# Side-chain swaps in a minibinder against a bacterial GIY-YIG protein

The starting design is a 67-residue minibinder whose three helices lie against a GIY-YIG domain-containing protein from bacteria. Every structure here is computed, and every outcome reflects a prediction about the interface rather than a measured affinity.

Target sequence: MFFIYIIFSAKVCRKYIGQTEDLALRLEQHNSNFYKSYTNNKGPWVLIHFECYETRSEALRREKYLKSGAGRDWIKLTYSV

Starting design: QSREEAKEERRREGLEFYEKQMKEKGEEAAKYSPNSKKEQERLIAKLLENPKNQEIIKDYYDFLASQ

Predicted complex (target, then binder):
Amino acid sequence: MFFIYIIFSAKVCRKYIGQTEDLALRLEQHNSNFYKSYTNNKGPWVLIHFECYETRSEALRREKYLKSGAGRDWIKLTYSV
Amino acid sequence: QSREEAKEERRREGLEFYEKQMKEKGEEAAKYSPNSKKEQERLIAKLLENPKNQEIIKDYYDFLASQ
């Protein structure tokens, strides 16, 4: 299973869109600053949205949409962020 | 009511808000993905087992209320 997720930081008023096979672990990694990434030192991060896909192709297509301008508009309408 | 009781009540409100939002938005997301309600409920329960995540959720709730 492939998870597409959106996390939000109220500290920096930013969202981040990612993909993982283990969502609970990935959220913990974002909040621990264990890996150097875009989300490092910008936490804490709350999970606000996720979608589960059976194939990597489906997940990649959805991730690309969410990271596009149209996806940004959808996120703002749906979660007000 | 004491300040401690008020803080605990707000924490509970934030958790209830989060669970409701994730449930309702997960049903809308099912239009785009074969998400099961069981997977969503399992993930949320797992996240809520960790007190650190509960504090993060409360801060998110407070942020939304301040908008």
């Amino acid at each position: 299973m492939f998870f597409i997720y959106i996390i939000f930081s109220a500290k920096v008023c930013r969202k981040y869109i990612g993909q993982t096979e283990d969502l609970a672990l990935r959220l913990e990694q974002h909040n621990s600053n264990f890996y150097k990434s875009y989300t490092n030192n910008k936490g804490p991060w709350v999970l606000i949205h996720f979608e589960c896909y059976e194939t990597r192709s489906e997940a990649l297509r959805r991730e690309k949409y969410l990271k596009s301008g149209a996806g940004r508009d959808w996120i703002k309408l749906t979660y007000s962020v | 009511q004491s300040r401690e009781e008020a803080k605990e009540e707000r924490r509970r409100e934030g958790l209830e808000f989060y669970e409701k939002q994730m449930k309702e938005k997960g049903e809308e997301a099912a239009k785009y993905s074969p998400n099961s309600k069981k997977e969503q409920e399992r993930l949320i329960a797992k996240l809520l087992e960790n007190p650190k995540n509960q504090e993060i959720i409360k801060d998110y709730y407070d942020f939304l209320a301040s908008q």

On binder helix 1, Y18 and M22 follow the target strand from V46 to F50, while K25 reaches target T78 and Y79. Binder Y32 rests on target R62 and W74, and S33, in the following loop, meets the strand at C52. Helix 2 sets Q40, L43, K46 and L47 across a patch that includes target F50, L23, A24 and L27. Helix 3 uses I56, Y60 and F63 to cover target P44, V46, I48, F8, A10 and C13.

Each mutant is made from and compared with the parent, the best design so far.

## S33Q/N35F

Binder S33 lies against target E51 and Y53 and hydrogen-bonds to the C52 backbone, while binder N35 only grazes C52. Enlarging both gives a large predicted loss. The mutant has no reliable pose, so contacts cannot show which swap is responsible. The starting design remains the parent.

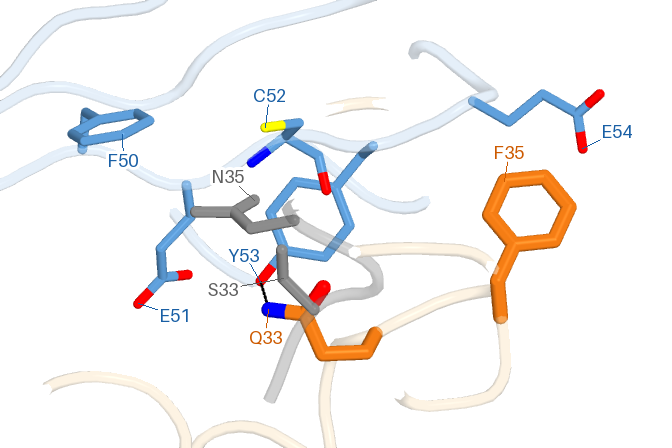
S33Q/N35F beside target F50 through E54, with old side chains in gray, new ones in orange and target residues in blue. Dashes in these pictures mark polar contacts in a single prediction; some don't hold up in repeat predictions, and the text doesn't count them.

## E28K/N35D

Binder E28 has no stable target contact, and N35 just brushes target C52. Predicted affinity falls sharply, and the parent stays. The mutant cannot be placed with confidence. Both swaps alter charge, but the sparse original contacts do not explain the result.

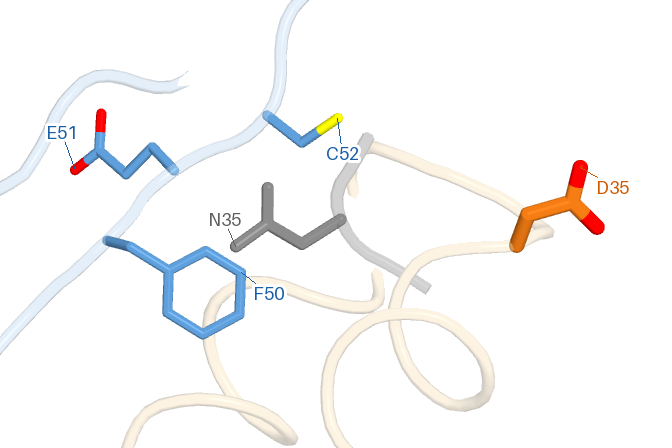
N35D near target F50, E51 and C52, with the mutant overlaid on the parent's pose.

## Y32I/S33D

Binder Y32 leans on target R62 and W74, and its neighbor S33 bonds to the target C52 backbone. The pair brings a large predicted loss and is dropped. No dependable pose emerges. Losing the aromatic ring could matter, as could putting a carboxylate near target E51.

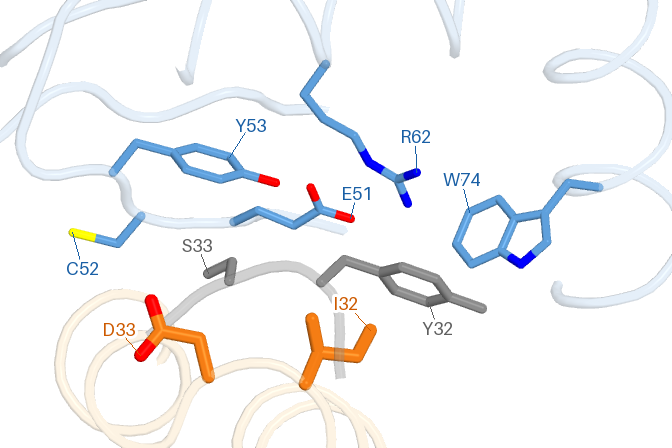
Y32I/S33D overlaid on the parent's pose, with target E51, C52, Y53, R62 and W74.

## Y18R/K46G

Binder Y18 touches target V46 and L47 and hydrogen-bonds to the latter's backbone; binder K46 rests on target A24. With these swaps, predicted affinity falls far below that of the parent, which is kept. The binding position becomes uncertain. Arginine may suit the nonpolar patch poorly, and glycine may loosen helix 2.

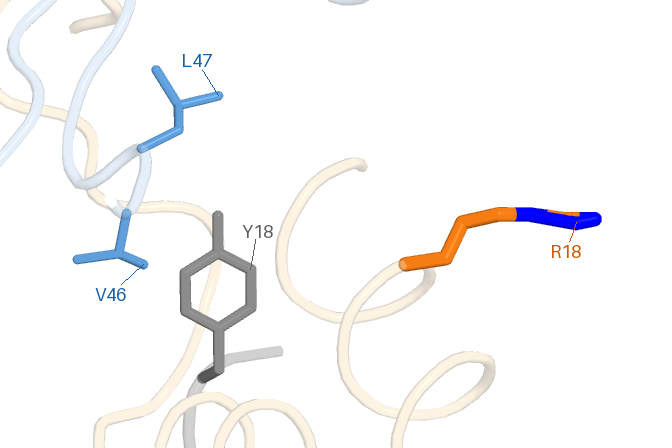
Y18R beside target V46 and L47, with the mutant superimposed on the parent's pose.

## G26I/Q40M

Binder G26 makes no consistent contact, while Q40 sits against target F50. Predicted affinity rises, and this mutant becomes the parent.

Both new side chains touch target F50, and M40 also reaches target F3. The pose shifts: binder K25 trades its bond to the target T78 backbone for one to Y79, and binder Y18 and M22 leave target V46 and I48, respectively. Fuller nonpolar burial of F50 probably helps, though neither swap can be credited alone.

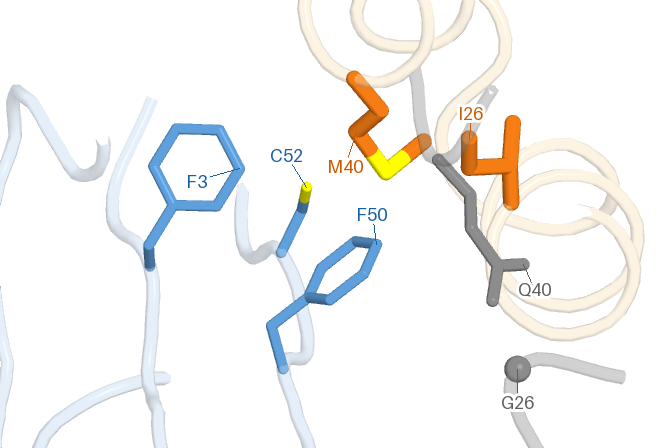
G26I/Q40M with target F3, F50 and C52.

## A29Q

Binder A29, in helix 1, has no lasting contact with the target. This single swap yields a predicted gain and is carried forward with G26I/Q40M.

Q29 hydrogen-bonds to the backbone of target F50 and C52 and lies against E51. Nearby, binder K25 gains a bond to target H49, and M22 regains target I48. An amide can both donate and accept hydrogen bonds, which likely suits the exposed backbone of this strand.

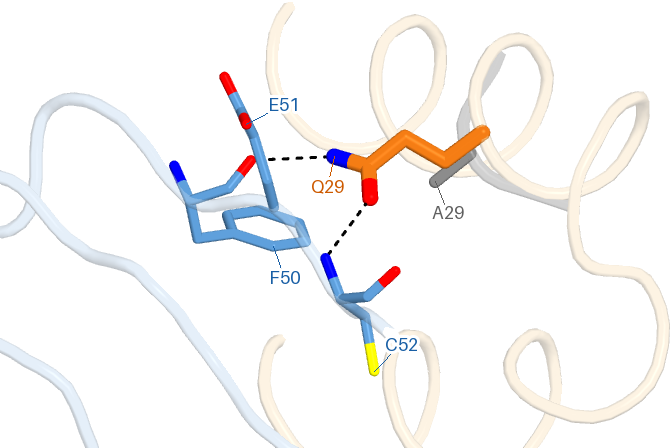
A29Q with target F50, E51 and C52.

## K46D/F63A

Binder K46 touches target A24, and F63 covers target F8, A10 and C13. The predicted loss is large, so neither swap is kept. D46 holds no regular contact, and A63 scarcely reaches A10. Uncovering the nonpolar patch is a plausible cause, although the charge reversal may contribute.

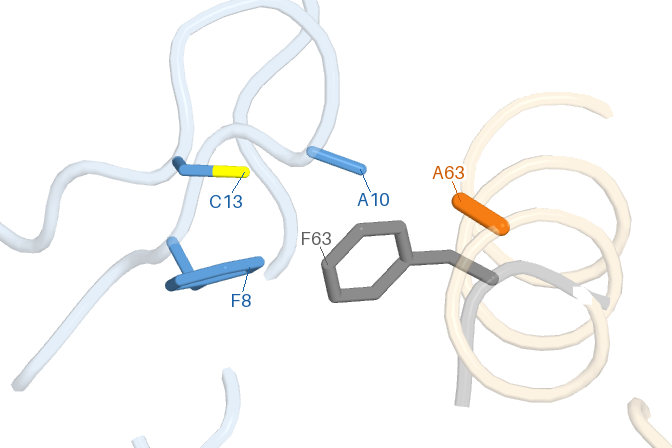
F63A with target F8, A10 and C13.

## Q29A/F63Y

Binder Q29 bonds to the backbone of target F50 and C52, while F63 sits on target F8, A10 and C13. Predicted affinity falls, and the parent stands. Y63 keeps the same partners, but A29 no longer reaches the strand. Undoing A29Q could account for the result without any cost from tyrosine.

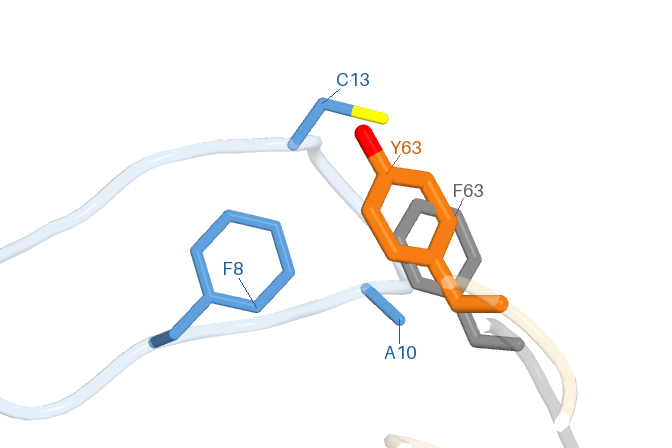
F63Y with target F8, A10 and C13.

## S36V/I56K

Binder S36 contacts target M1 and C52, and I56 contacts target P44 and V46. Predicted affinity is essentially unchanged, and the swaps are not adopted. V36 adds target E54, while K56 keeps P44 but gives up V46. Either both positions are tolerant or opposing effects cancel.

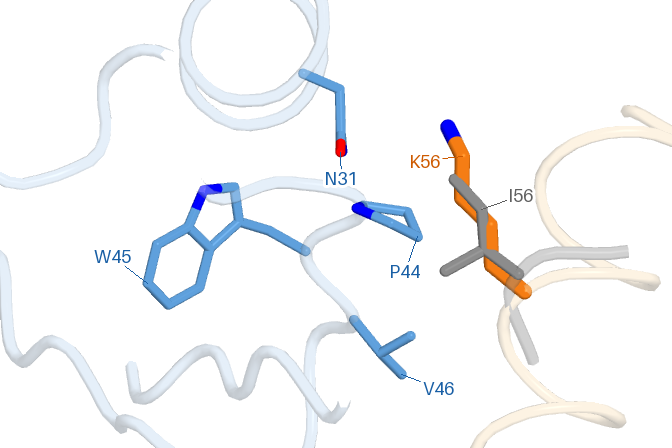
I56K with target N31, P44, W45 and V46.

## M22Y/F63Y

Binder M22 lies over target I48 and F50, and F63 over target F8, A10 and C13. Tyrosine at both positions produces a predicted loss, leaving the parent in place. Y22 bonds to the target L47 backbone but leaves I48, and Y63 leaves C13. Thinner nonpolar packing at either site may be responsible.

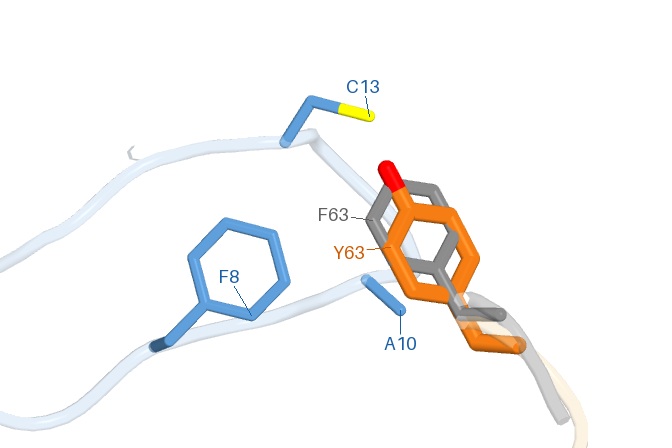
F63Y beside target F8, A10 and C13.

## Q29A/S33A

Binder Q29 holds the target backbone at F50 and C52, whereas S33 now only skims target C52 and E54. Predicted affinity falls with the two alanines, and they are set aside. A33 settles against C52, but the Q29 bonds disappear, as does the bond from binder K25 to target H49. The missing amide is again the likely cause.

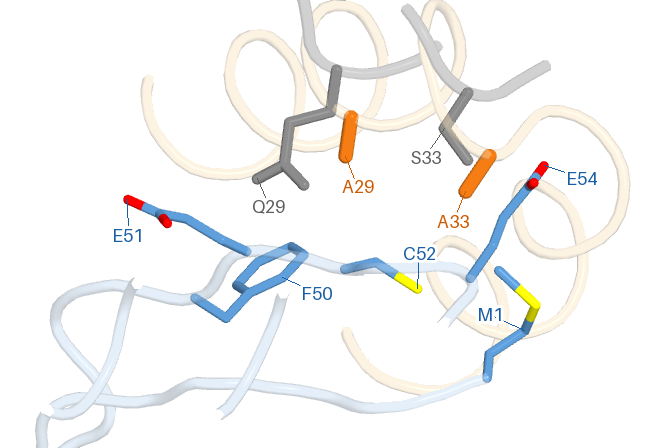
Q29A/S33A with target M1, F50, E51, C52 and E54.

## Q29M/I57M

Besides bonding to the strand, binder Q29 rests against target E51; binder I57 hardly meets target V46. The outcome is a predicted loss, and the parent is retained. M57 stays marginal, and M29 keeps the E51 contact without the hydrogen bonds. Since methionine is close to glutamine in size, filling the space appears insufficient.

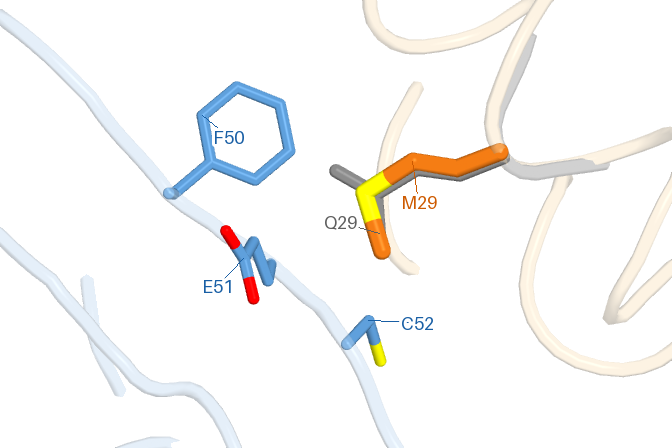
Q29M with target F50, E51 and C52.

## Q29A/F63M

Binder Q29 links to the target strand at F50 and C52, and the F63 ring spans target F8, A10 and C13. Predicted affinity falls steeply, so the pair is discarded. A29 is out of contact, and M63 misses C13. The drop exceeds that of Q29A/F63Y, suggesting that position 63 prefers an aromatic ring to a flexible chain.

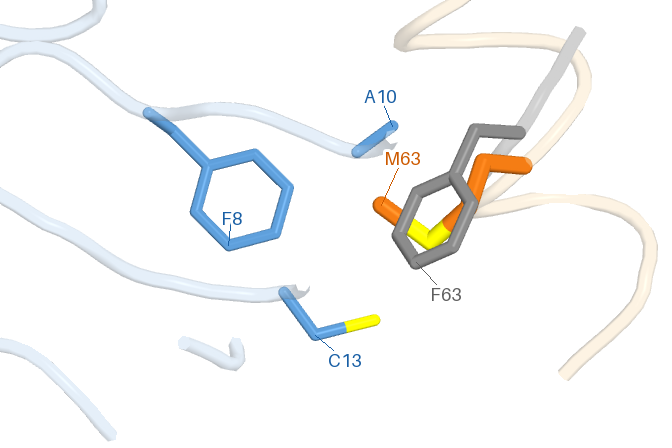
F63M with target F8, A10 and C13.

## M22Y

Binder M22, which contacts target I48 and F50, is now swapped alone. A predicted loss follows, and methionine stays.

Y22 keeps F50 and hydrogen-bonds to the backbone of target L47, I48 and H49. However, it no longer packs against I48, and binder K25 loses its bond to target Y79. The added bonds apparently do not repay the disturbance from a rigid, bulkier side chain.

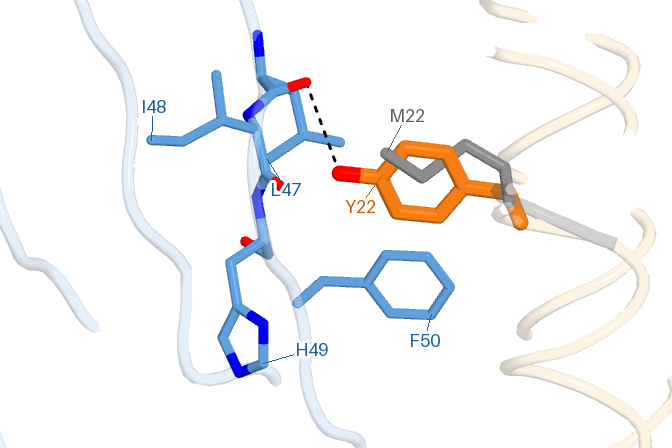
M22Y with target L47, I48, H49 and F50.

## M22D/M40W

Binder M22 covers target I48 and F50, and M40 covers target F3, F50 and C52. Replacing both causes a large predicted loss, and the parent holds.

D22 disengages, while W40 keeps F50 but exchanges F3 and C52 for target L47. Binder K25 loses its bonds to target H49 and Y79, and Q29 its bond to C52. Charge and bulk around F50 may unseat the neighboring polar contacts.

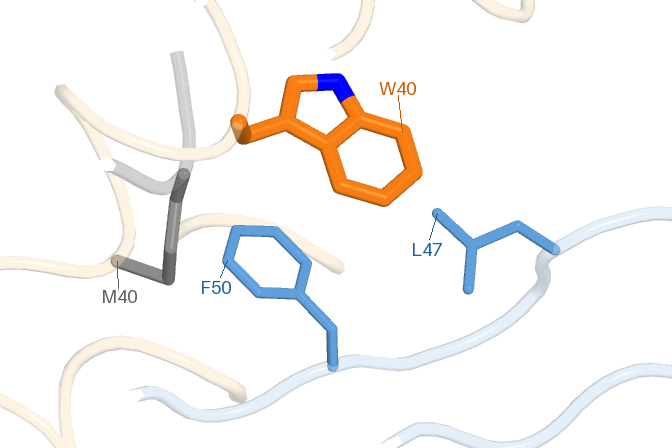
M40W near target L47 and F50, with the parent overlaid on the mutant's pose.

## Q29V/I44V

Binder Q29 bonds to the target F50 and C52 backbone, and I44 presses against F50. Predicted affinity falls, and neither valine is carried forward. V29 touches C52, but its side chain cannot hydrogen-bond. V44 retains F50, although binder L43 loses it. The absent backbone bonds probably matter, and looser packing may add to the cost.

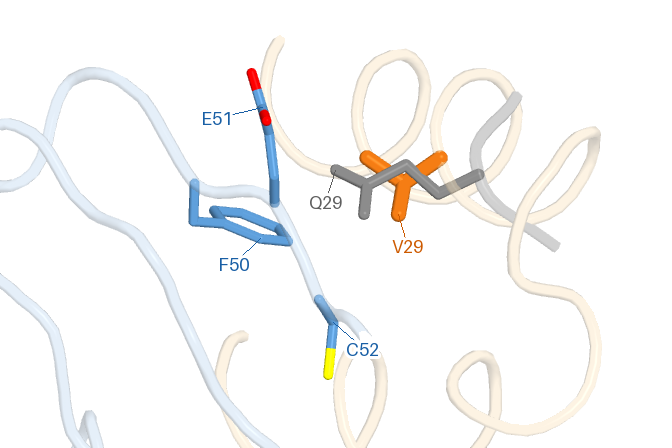
Q29V with target F50, E51 and C52.

## K25Q/Q29N

Binder K25 hydrogen-bonds to target H49 and Y79 and touches F50, while Q29 bonds to the F50 and C52 backbone. Predicted affinity stays about level, so the parent remains.

The shorter N29 keeps the C52 bond but not the F50 bond. Q25 bonds to the backbone of target I48 and F50 as well as to Y79, so it may compensate by taking over part of the strand.

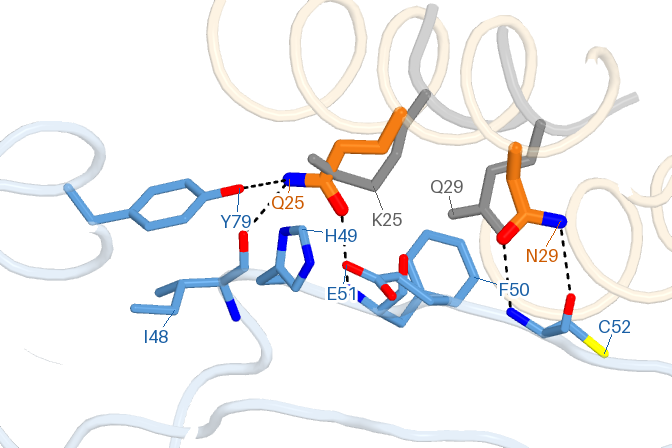
K25Q/Q29N with target I48 through C52 and Y79.

## L43N/L47I

In binder helix 2, L43 contacts target F3, L23, A24 and F50, and binder L47 contacts target L27. Together the swaps give a predicted gain, making this mutant the parent.

N43 still touches target F3 and L23 and now hydrogen-bonds to the backbone of L23 and A24. I47 spreads across target L23, A24 and L27. Asparagine may satisfy free backbone groups at the start of the target helix while isoleucine supplies nonpolar cover, but their contributions are not separated.

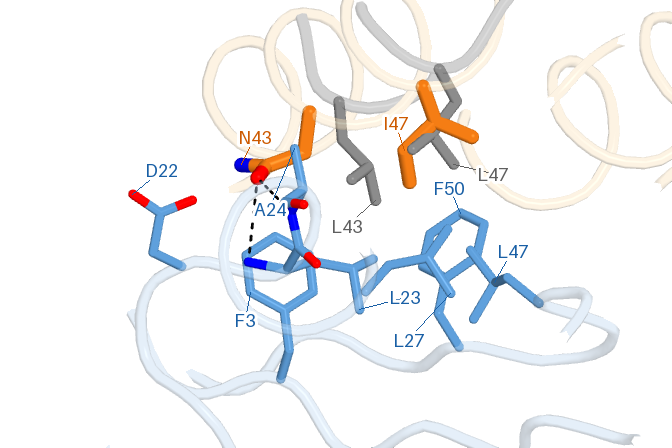
L43N/L47I with target F3, D22, L23, A24, L27, L47 and F50.

## Y18L

Binder Y18 rests on target L47 and bonds to its backbone. There is no appreciable predicted gain or loss, and tyrosine is kept. L18 makes only glancing contact with target V46 and L47, while binder M22 picks up target L47. That added packing may offset the lost bond, or the bond may contribute little.

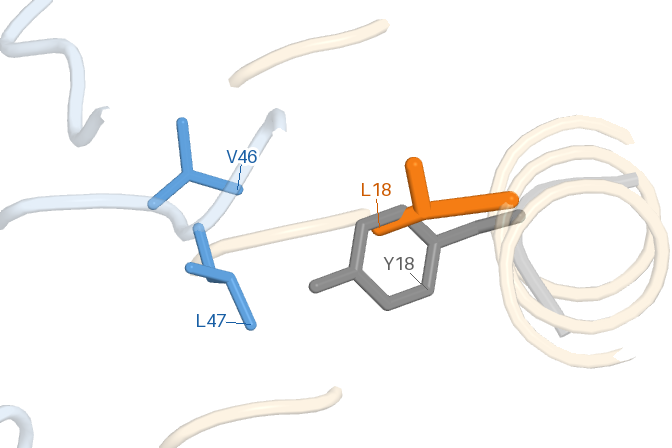
Y18L with target V46 and L47.

## G26I/A29Q/Q40M/L43N/L47I and what the target wants

The best design of the series is the parent produced by L43N/L47I, which also carries G26I, A29Q and Q40M. It shows a large predicted gain over the start, and its interface is modelled with confidence.

Final design: QSREEAKEERRREGLEFYEKQMKEKIEEQAKYSPNSKKEMERNIAKILENPKNQEIIKDYYDFLASQ

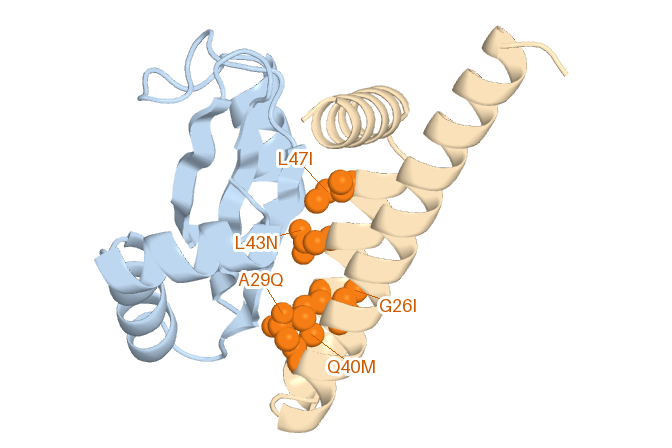
The whole final complex, with the target in pale blue, the binder in pale orange and side chains that differ from the start as orange spheres.

The predictions favor aliphatic cover around target F50, supplied by binder M22, I26, M40 and I44. Beside that cluster, they favor amides that reach the target backbone. Binder Q29, bonded to target F50 and C52, has the clearest support, and asparagine there is tolerated alongside Q25. Binder N43 and I47 are favored as a pair against the target helix at L23 and A24. On helix 3, an aromatic residue at position 63 appears to suit target F8, A10 and C13.

The predictions disfavor alanine, valine or methionine at binder position 29 and tyrosine at 22, even though that tyrosine adds hydrogen bonds. They also argue against M22D/M40W, Y18R/K46G, K46D/F63A and the charged or bulky combinations tried around positions 32 to 35, although that evidence comes only from paired swaps. Y18L and S36V/I56K leave predicted affinity about the same, suggesting some freedom at those positions as long as target F50 stays covered and the neighboring backbone stays hydrogen-bonded.